The target is Immunity protein 53 from Cohaesibacter, possibly a single domain of it: MNVSKIEAWFKDRCDGDWEHQGGITIETTDNPGWYILIEFDDLKHGVDSTIKERNILRSDSDFIMFNYQKEAQSLEISCGVNNLSEALEIFLGLED

The starting design is a 77-residue minibinder: QRRRRSAEIEEELEELDEFMRRMAGRAGVSASTADGLFSAFKEEIDENDSEEEALEAINRMYFEAYQFFEREAKAQR

The two are predicted to dock like this:
């Protein structure tokens, strides 16, 4: 439902150059679930290590796990089948 | 360089081990494969410079284990 927030995030970053290396990839996984890769180059703007330390593990099928790669300026997320929207909202909240 | 693990680190590793056993089981990955990965994770934790860095590494190991098991399960298909 909040797809327009993802669109705005991407549009705000596009400048003719950044989008050749930055962006978002979303894939389904066999476990089943979702894999999300976010590539960005503005780590100083808000990716806090505290979010990386707080995986959400409610059950074997209701979870969100993060892998923040400071050097690569990327965030990877694995989550359950029903956790895609929640995972994306958490990512968007890191801009605060 | 040998480092003694704190009680907090030991507790966090136990929780990770329990998670890994459940996820390996759900993915159809053998217990011996899961045990091997966990052993490698413990060695990595012993090489961290500080307790804070070790805790951060453990937090990332959940993602790493999950991805590893997904790849192992996929190879069986």
């Amino acid at each position: 439902m909040n797809v327009s927030k993802i669109e705005a995030w991407f549009k705000d970053r596009c400048d003719g150059d950044w989008e050749h290396q930055g962006g978002i990839t979303i894939e389904t996984t066999d476990n089943p679930g979702w894999y999300i890769l976010i590539e960005f180059d503005d780590l100083k703007h808000g990716v806090d290590s505290t979010i990386k330390e707080r995986n959400i593990l409610r059950s074997d099928s209701d979870f969100i796990m993060f892998n923040y790669q400071k050097e690569a300026q990327s965030l990877e997320i694995s989550c359950g089948v029903n956790n895609l929207s929640e995972a994306l909202e958490i990512f968007l909240g890191l801009e605060d | 360089q040998r480092r003694r693990r704190s009680a907090e680190i030991e507790e966090e590793l136990e929780e990770l081990d329990e998670f890994m056993r459940r996820m390996a089981g759900r993915a159809g990955v053998s217990a011996s494969t899961a045990d091997g990965l966990f052993s490698a994770f413990k060695e990595e934790i012993d090489e961290n410079d500080s307790e804070e860095e070790a805790l951060e590494a453990i937090n990332r190991m959940y993602f790493e284990a999950y991805q590893f098991f997904e790849r192992e399960a996929k190879a069986q298909r």

The site on the target combines strands, which display Thr29, Tyr35, Leu57, Phe63, Met65, Asn67, Glu76 and Ser78, with loops carrying Asp30, Asn31, Asn55 and Asp60. The binder meets it mainly with helices 1 and 3. Both chains have a Phe63, so watch which is meant. Every structure and every effect on binding described here is a computational prediction, not an experimental measurement. Each variant is compared with the parent sequence, meaning the best design up to that point.

Ala27→Gly + Arg60→Val + Tyr62→Lys ranks worse than the starting design. In the parent, binder Tyr62 lies against the target's Leu57 and Met65, while Arg60 only grazes the target and Ala27 has no stable contact. The variant cannot be placed reliably on the target. Putting a charge on a hydrophobic patch is a plausible cause, but glycine and valine also tend to destabilize helices, and the effects cannot be separated.

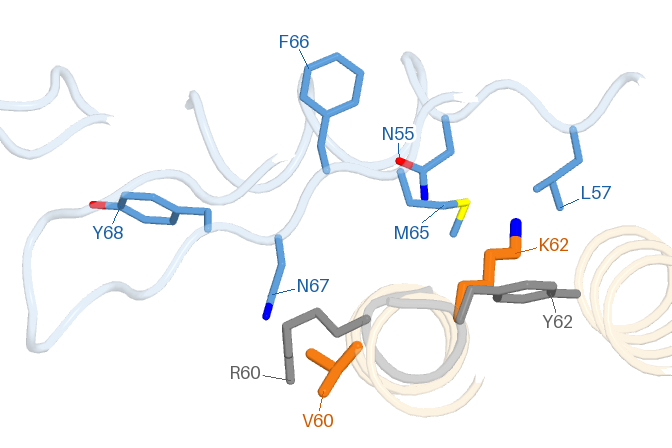
Tyr62→Lys and Arg60→Val near target Leu57, Met65, Phe66 and Asn67, with old side chains in gray, new ones in orange and target residues in blue. In every panel, a dashed line is a polar contact in that particular model; the description keeps to bonds found in a majority of the models.

Asn59→Asp scores about level with the parent. The binder's asparagine side chain hydrogen-bonds to target Asn55 and the backbone of Glu53. Aspartate keeps only the bond from its own backbone to Asn55, and binder Tyr62 slips off target Met65. The side-chain bonds apparently add little, perhaps because water can replace them.

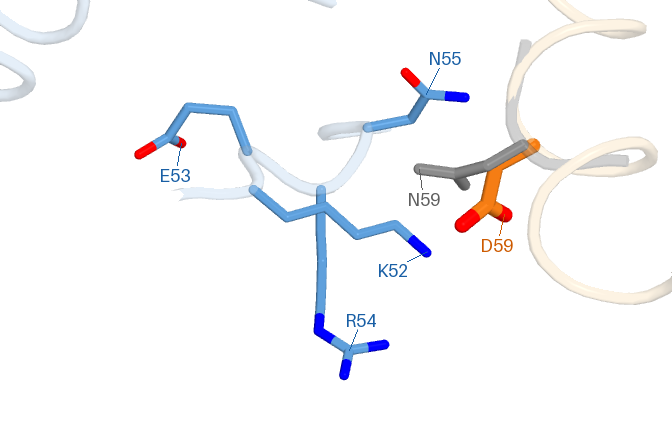
Asn59→Asp beside target Glu53 and Asn55.

Phe63→Val is predicted to weaken binding greatly. This binder ring, on helix 3, nestles among target Tyr35, Met65, Phe66, Asn67, Glu76, Ile77 and Ser78. With valine, no dependable binding position emerges. The short, branched side chain probably cannot reach far enough to cover this stretch of strands.

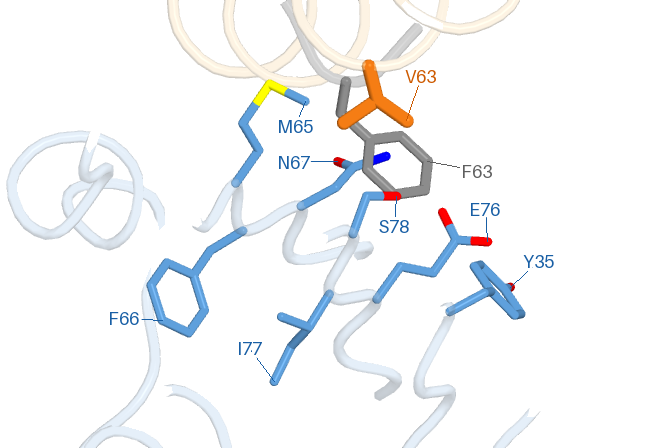
Phe63→Val among target Tyr35, Met65, Asn67, Glu76 and Ser78.

Phe19→Ile is expected to hurt. Binder Phe19 reaches from helix 1 to target Met65, and the variant's position on the target is uncertain. Methionine packs well against aromatic faces, so isoleucine may be a poor substitute in shape even though it is hydrophobic.

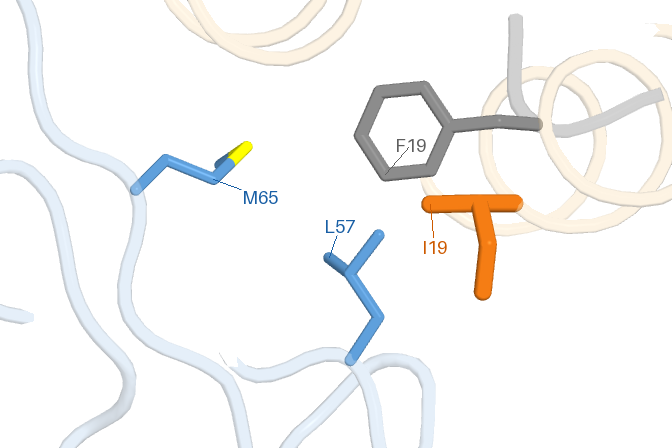
Phe19→Ile near target Leu57 and Met65.

Phe63→Leu leaves predicted binding essentially unchanged, and the parent stays. Leucine gives up target Tyr35 but keeps the ring's other neighbors, from Met65 to Ser78. Set beside valine, this suggests that binder position 63 needs hydrophobic reach more than aromaticity.

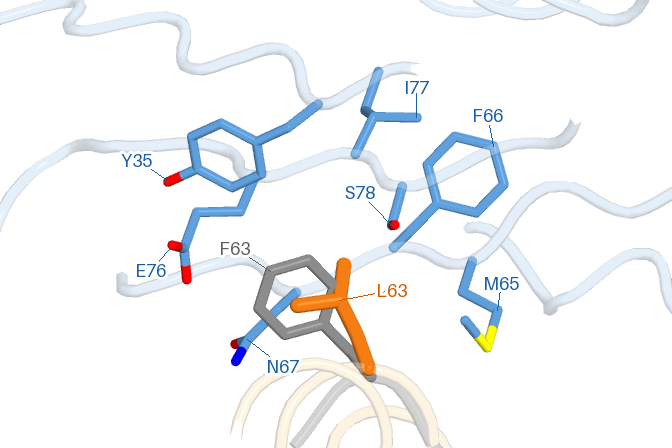
Phe63→Leu among target Tyr35, Met65, Asn67, Glu76 and Ser78.

Ala27→Lys scores below the parent. The binder's alanine, on helix 1 near target Asn31, has no lasting contact to lose, yet the variant gives no trustworthy complex. The contacts do not explain this, though a long, charged side chain may fit poorly here.

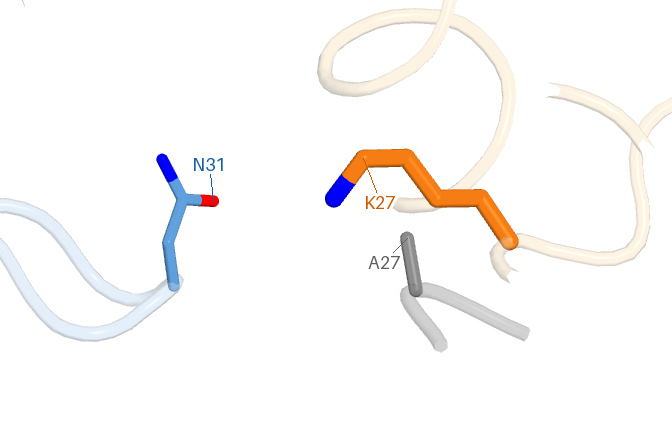
Ala27→Lys near target Asn31.

For Arg22→His, the predicted effect is negative. Binder Arg22 forms a salt bridge from helix 1 to target Asp60, and with histidine the binder's placement becomes unreliable. Being shorter and mostly uncharged at neutral pH, histidine probably cannot sustain that pairing.

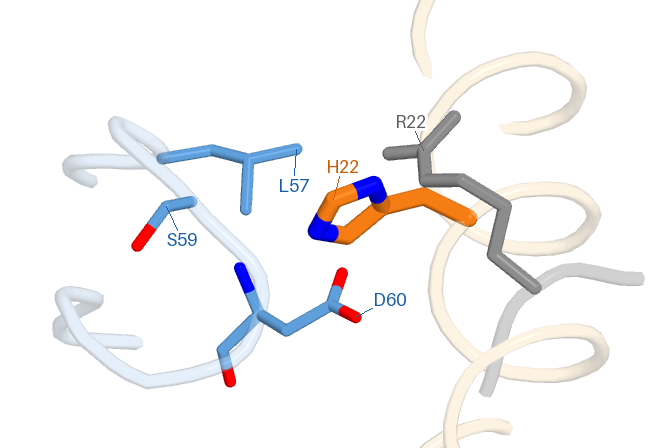
Arg22→His near target Leu57, Ser59 and Asp60.

Tyr66→Lys ranks far worse. Binder Tyr66 hydrogen-bonds to target Asn31 and rests against it and the target's Phe63, Met65 and Ser78. The lysine variant has no well-defined bound arrangement. A flexible, charged chain likely cannot replace a broad ring that suits both the hydrophobic and the polar parts of this surface.

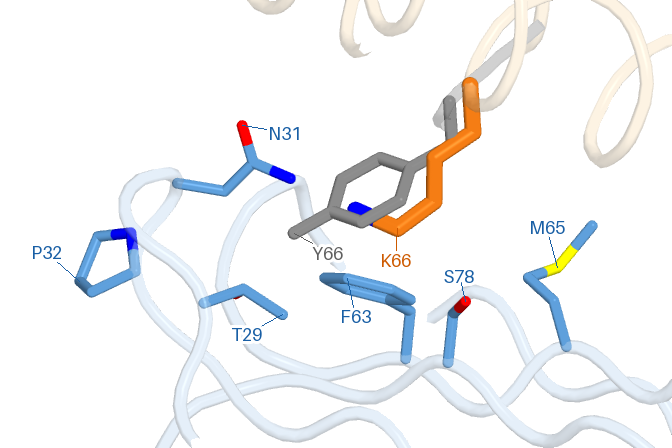
Tyr66→Lys among target Asn31, Phe63, Met65 and Ser78.

Gln67→Met is predicted to strengthen binding, and this variant becomes the parent sequence. The binder's glutamine only brushes target Tyr35 and Ser78, whereas methionine settles against Tyr35. A pliable, nonpolar side chain plausibly suits that ring better than an amide does. Elsewhere, binder Arg26 gains a hydrogen bond to the backbone of target Asn31, and Glu70 leans on target Asp30. Binder Asn59 and Tyr66 lose their bonds to target Glu53 and Asn31, respectively.

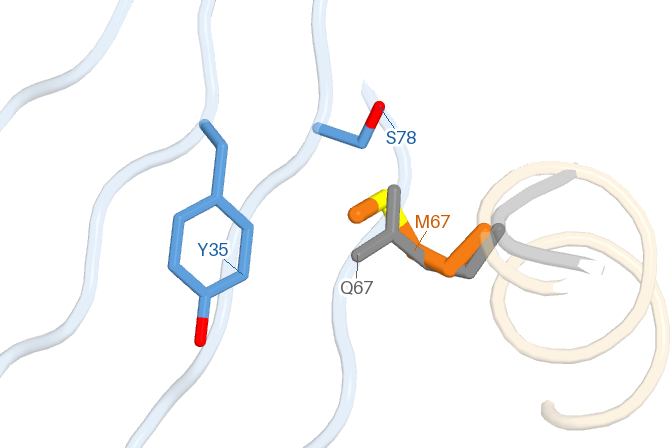
Gln67→Met beside target Tyr35 and Ser78.

Glu56→Ala has no appreciable predicted effect and is not kept. The binder's glutamate, on helix 3, forms a salt bridge with target Lys52, while alanine makes no persistent contact. This pair seems dispensable, as salt bridges at an interface's wet edge often are.

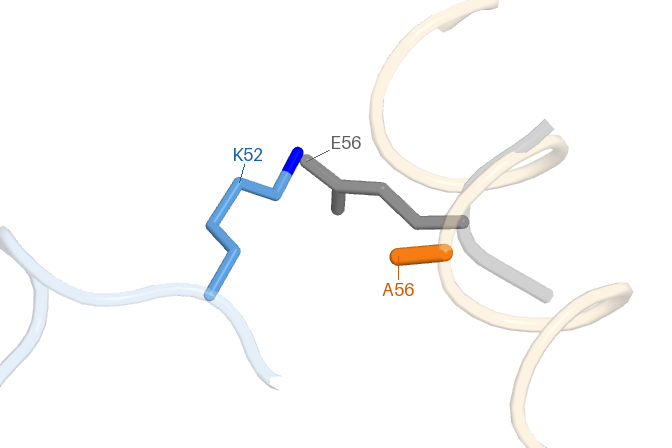
Glu56→Ala near target Lys52.

Met67→Lys is expected to hurt binding. Binder Met67 covers target Tyr35, and the lysine variant cannot be positioned with confidence. Lysine has similar length but a charged tip. Together with the glutamine result, this points to a preference for a nonpolar side chain.

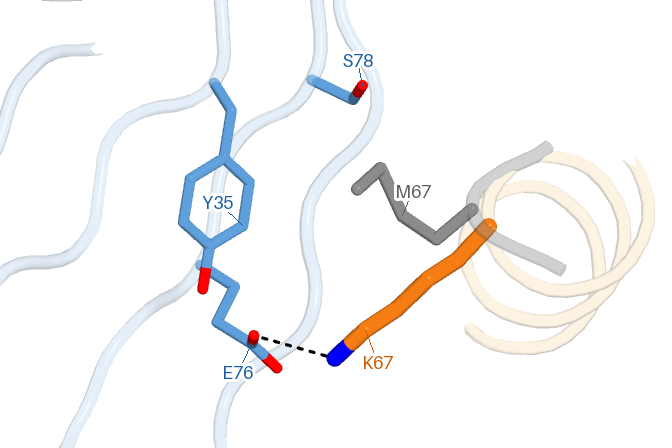
Met67→Lys near target Tyr35, Glu76 and Ser78.

Phe19→Trp + Asn59→Gly + Ala73→Leu scores far above the parent and replaces it, with Met67 retained. Binder Trp19 keeps the contact with target Met65 using a larger ring, and Gly59 keeps the backbone bond to target Asn55. Leu73 reaches target Asp30, where alanine had no regular contact. The binder's Met23, Ala27 and Tyr66 also gain packing against the target's Phe63, Asn31 and Thr29, respectively. Binder Arg26 and Glu70 lose their bonds to target Asn31, and Glu70 no longer leans on Asp30. A snugger overall fit may explain the gain, but no single change can claim it.

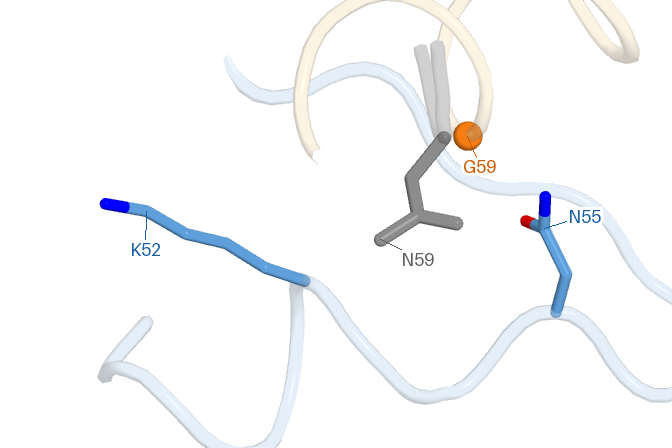
Asn59→Gly near target Lys52 and Asn55.

Glu56→Asp + Tyr62→Phe + Phe63→Tyr ranks far worse. Binder Asp56 loses the bridge to target Lys52, and Phe62 keeps target Leu57 but not Met65. Tyr63 hydrogen-bonds to target Glu76 and still touches Asn67, but abandons the rest of the phenylalanine's neighbors. Helix 1 also loses contact with the target's Phe63 and Asn31. Since the Lys52 bridge was expendable earlier, the added hydroxyl displacing the ring at 63 is a reasonable suspect, though it is not tested alone.

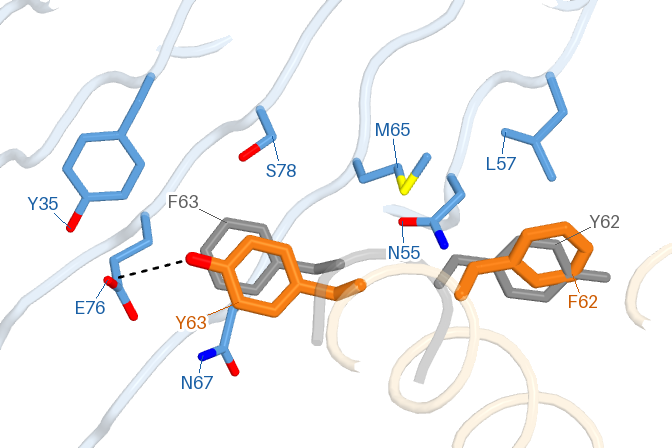
Phe63→Tyr and Tyr62→Phe near target Leu57, Met65, Asn67 and Glu76.

With Glu70→Lys, the predicted effect is strongly negative. Binder Glu70, on helix 3, lies on target Thr29 and hydrogen-bonds to the backbone of Asp30, close to that residue's negative charge. Reversing the charge might look attractive, but the variant finds no convincing position. The carboxylate probably accepts a hydrogen bond from the loop backbone, which lysine's side chain cannot do.

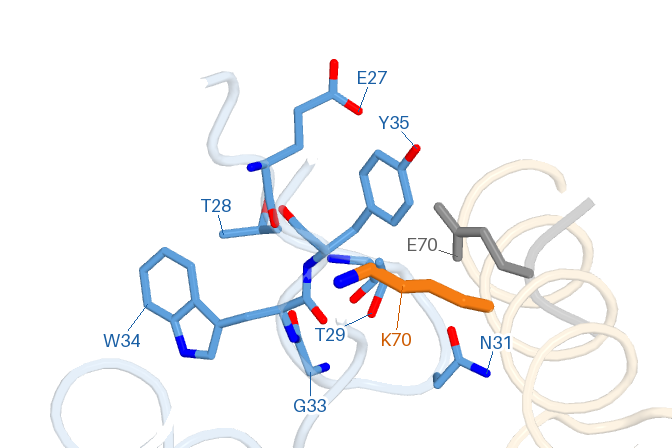
Glu70→Lys, with the variant laid onto the parent's pose, near target Thr28, Thr29 and Asn31.

Ala27→Ser scores below the parent. Binder Ala27 now packs against target Asn31, and serine hydrogen-bonds to it instead, as does binder Tyr66. Meanwhile, binder Met23 and Lys74 lose packing against target Asp60 and Asp30, respectively. The new bonds may not repay the lost packing and the cost of shedding water. As with lysine, a polar replacement falls short of alanine.

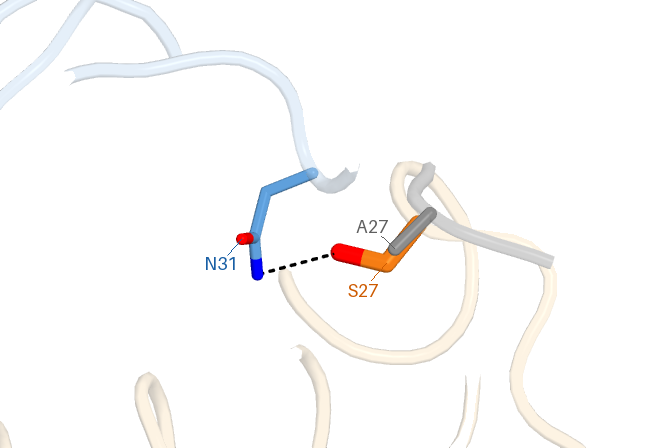
Ala27→Ser beside target Asn31.

Met23→Tyr + Arg26→Thr + Lys74→Glu is predicted to weaken binding substantially. Binder Tyr23 keeps the target's Phe63 but trades packing on Asp60 for a hydrogen bond to Asn31. Thr26 stays on target Asp60 and adds a hydrogen bond. Glu74 loses lysine's salt bridge to target Asp30, and binder Ala27 and Tyr66 lose packing against target Asn31 and Thr29. Removing positive charge and adding negative charge near these acidic loops is probably costly, although the blame cannot be divided.

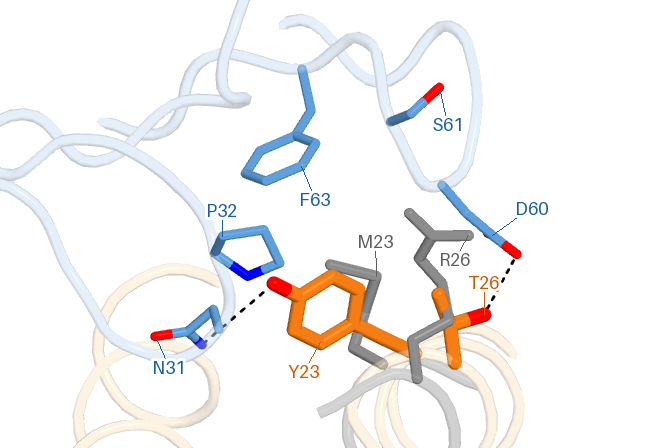
Met23→Tyr and Arg26→Thr near target Asn31, Asp60 and Phe63.

Arg22→His + Glu56→Leu + Lys74→Ala scores far below the parent. The binder's salt bridges to target Asp60, Lys52 and Asp30 from these positions all disappear, and the replacements scarcely reach the target. Binder Met23 and Ala27 lose their packing too. His22 was unfavorable alone and likely contributes, while the cost of losing Lys74 is never isolated.

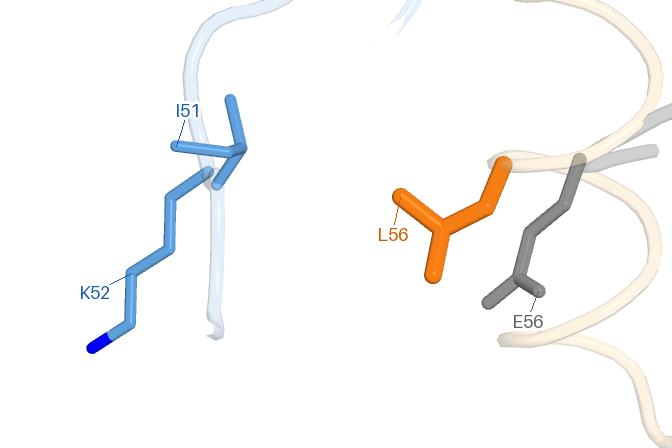
Glu56→Leu near target Ile51 and Lys52.

Glu70→Asp is expected to help, and it is carried forward. Like glutamate, the binder's aspartate touches target Thr29 and bonds to the backbone of Asp30, despite the like charge nearby. The difference appears at binder Tyr66, which gains hydrogen bonds to the backbone of target Pro32, Gly33 and Cys79. The shorter acid may draw helix 3 closer and let the tyrosine seat more deeply.

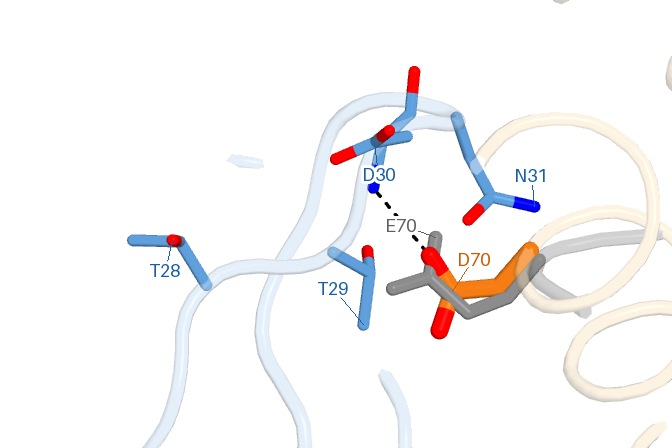
Glu70→Asp beside target Thr29, Asp30 and Asn31.

The best design overall combines Phe19→Trp + Asn59→Gly + Gln67→Met + Glu70→Asp + Ala73→Leu. It ranks far better than the start, and its interface is predicted with confidence.

Its sequence is: QRRRRSAEIEEELEELDEWMRRMAGRAGVSASTADGLFSAFKEEIDENDSEEEALEAIGRMYFEAYMFFDRELKAQR

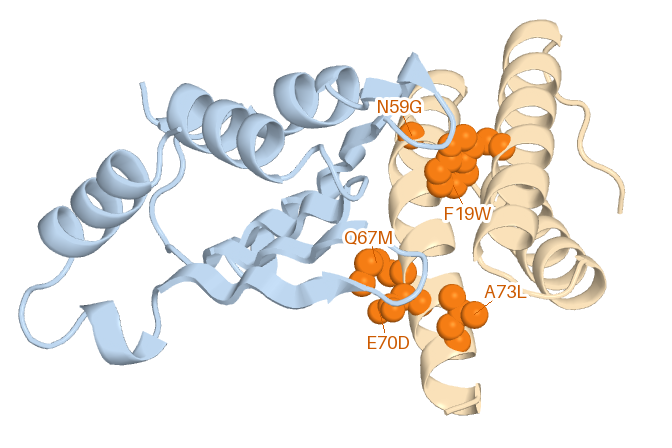
The whole final complex, with the target in pale blue, the binder in pale orange and side chains that differ from the start as orange spheres.

The predictions favor a binder that covers the target's strands with large, mostly nonpolar side chains. Binder position 63 takes phenylalanine or leucine, and tyrosine at 66 links hydrophobic packing to backbone hydrogen bonds. Methionine at 67 suits target Tyr35, and an aromatic at 19 suits target Met65. Tyr62 and Met23 complete this surface, though neither is changed alone.

Around that core, the models favor arginine at binder position 22 for target Asp60, alanine at 27 beside target Asn31, and an acid at 70, preferably aspartate, for the backbone of target Asp30. Leu73, Lys74 and Arg77 also meet that aspartate, but their separate contributions are unknown. Binder positions 56 and 59 appear more forgiving.

The predictions argue against valine at 63, isoleucine at 19, histidine at 22, serine at 27, and lysine at 27, 66, 67 or 70. They also caution against choosing a charge from the nearest target side chain alone, or giving up close packing for an extra hydrogen bond.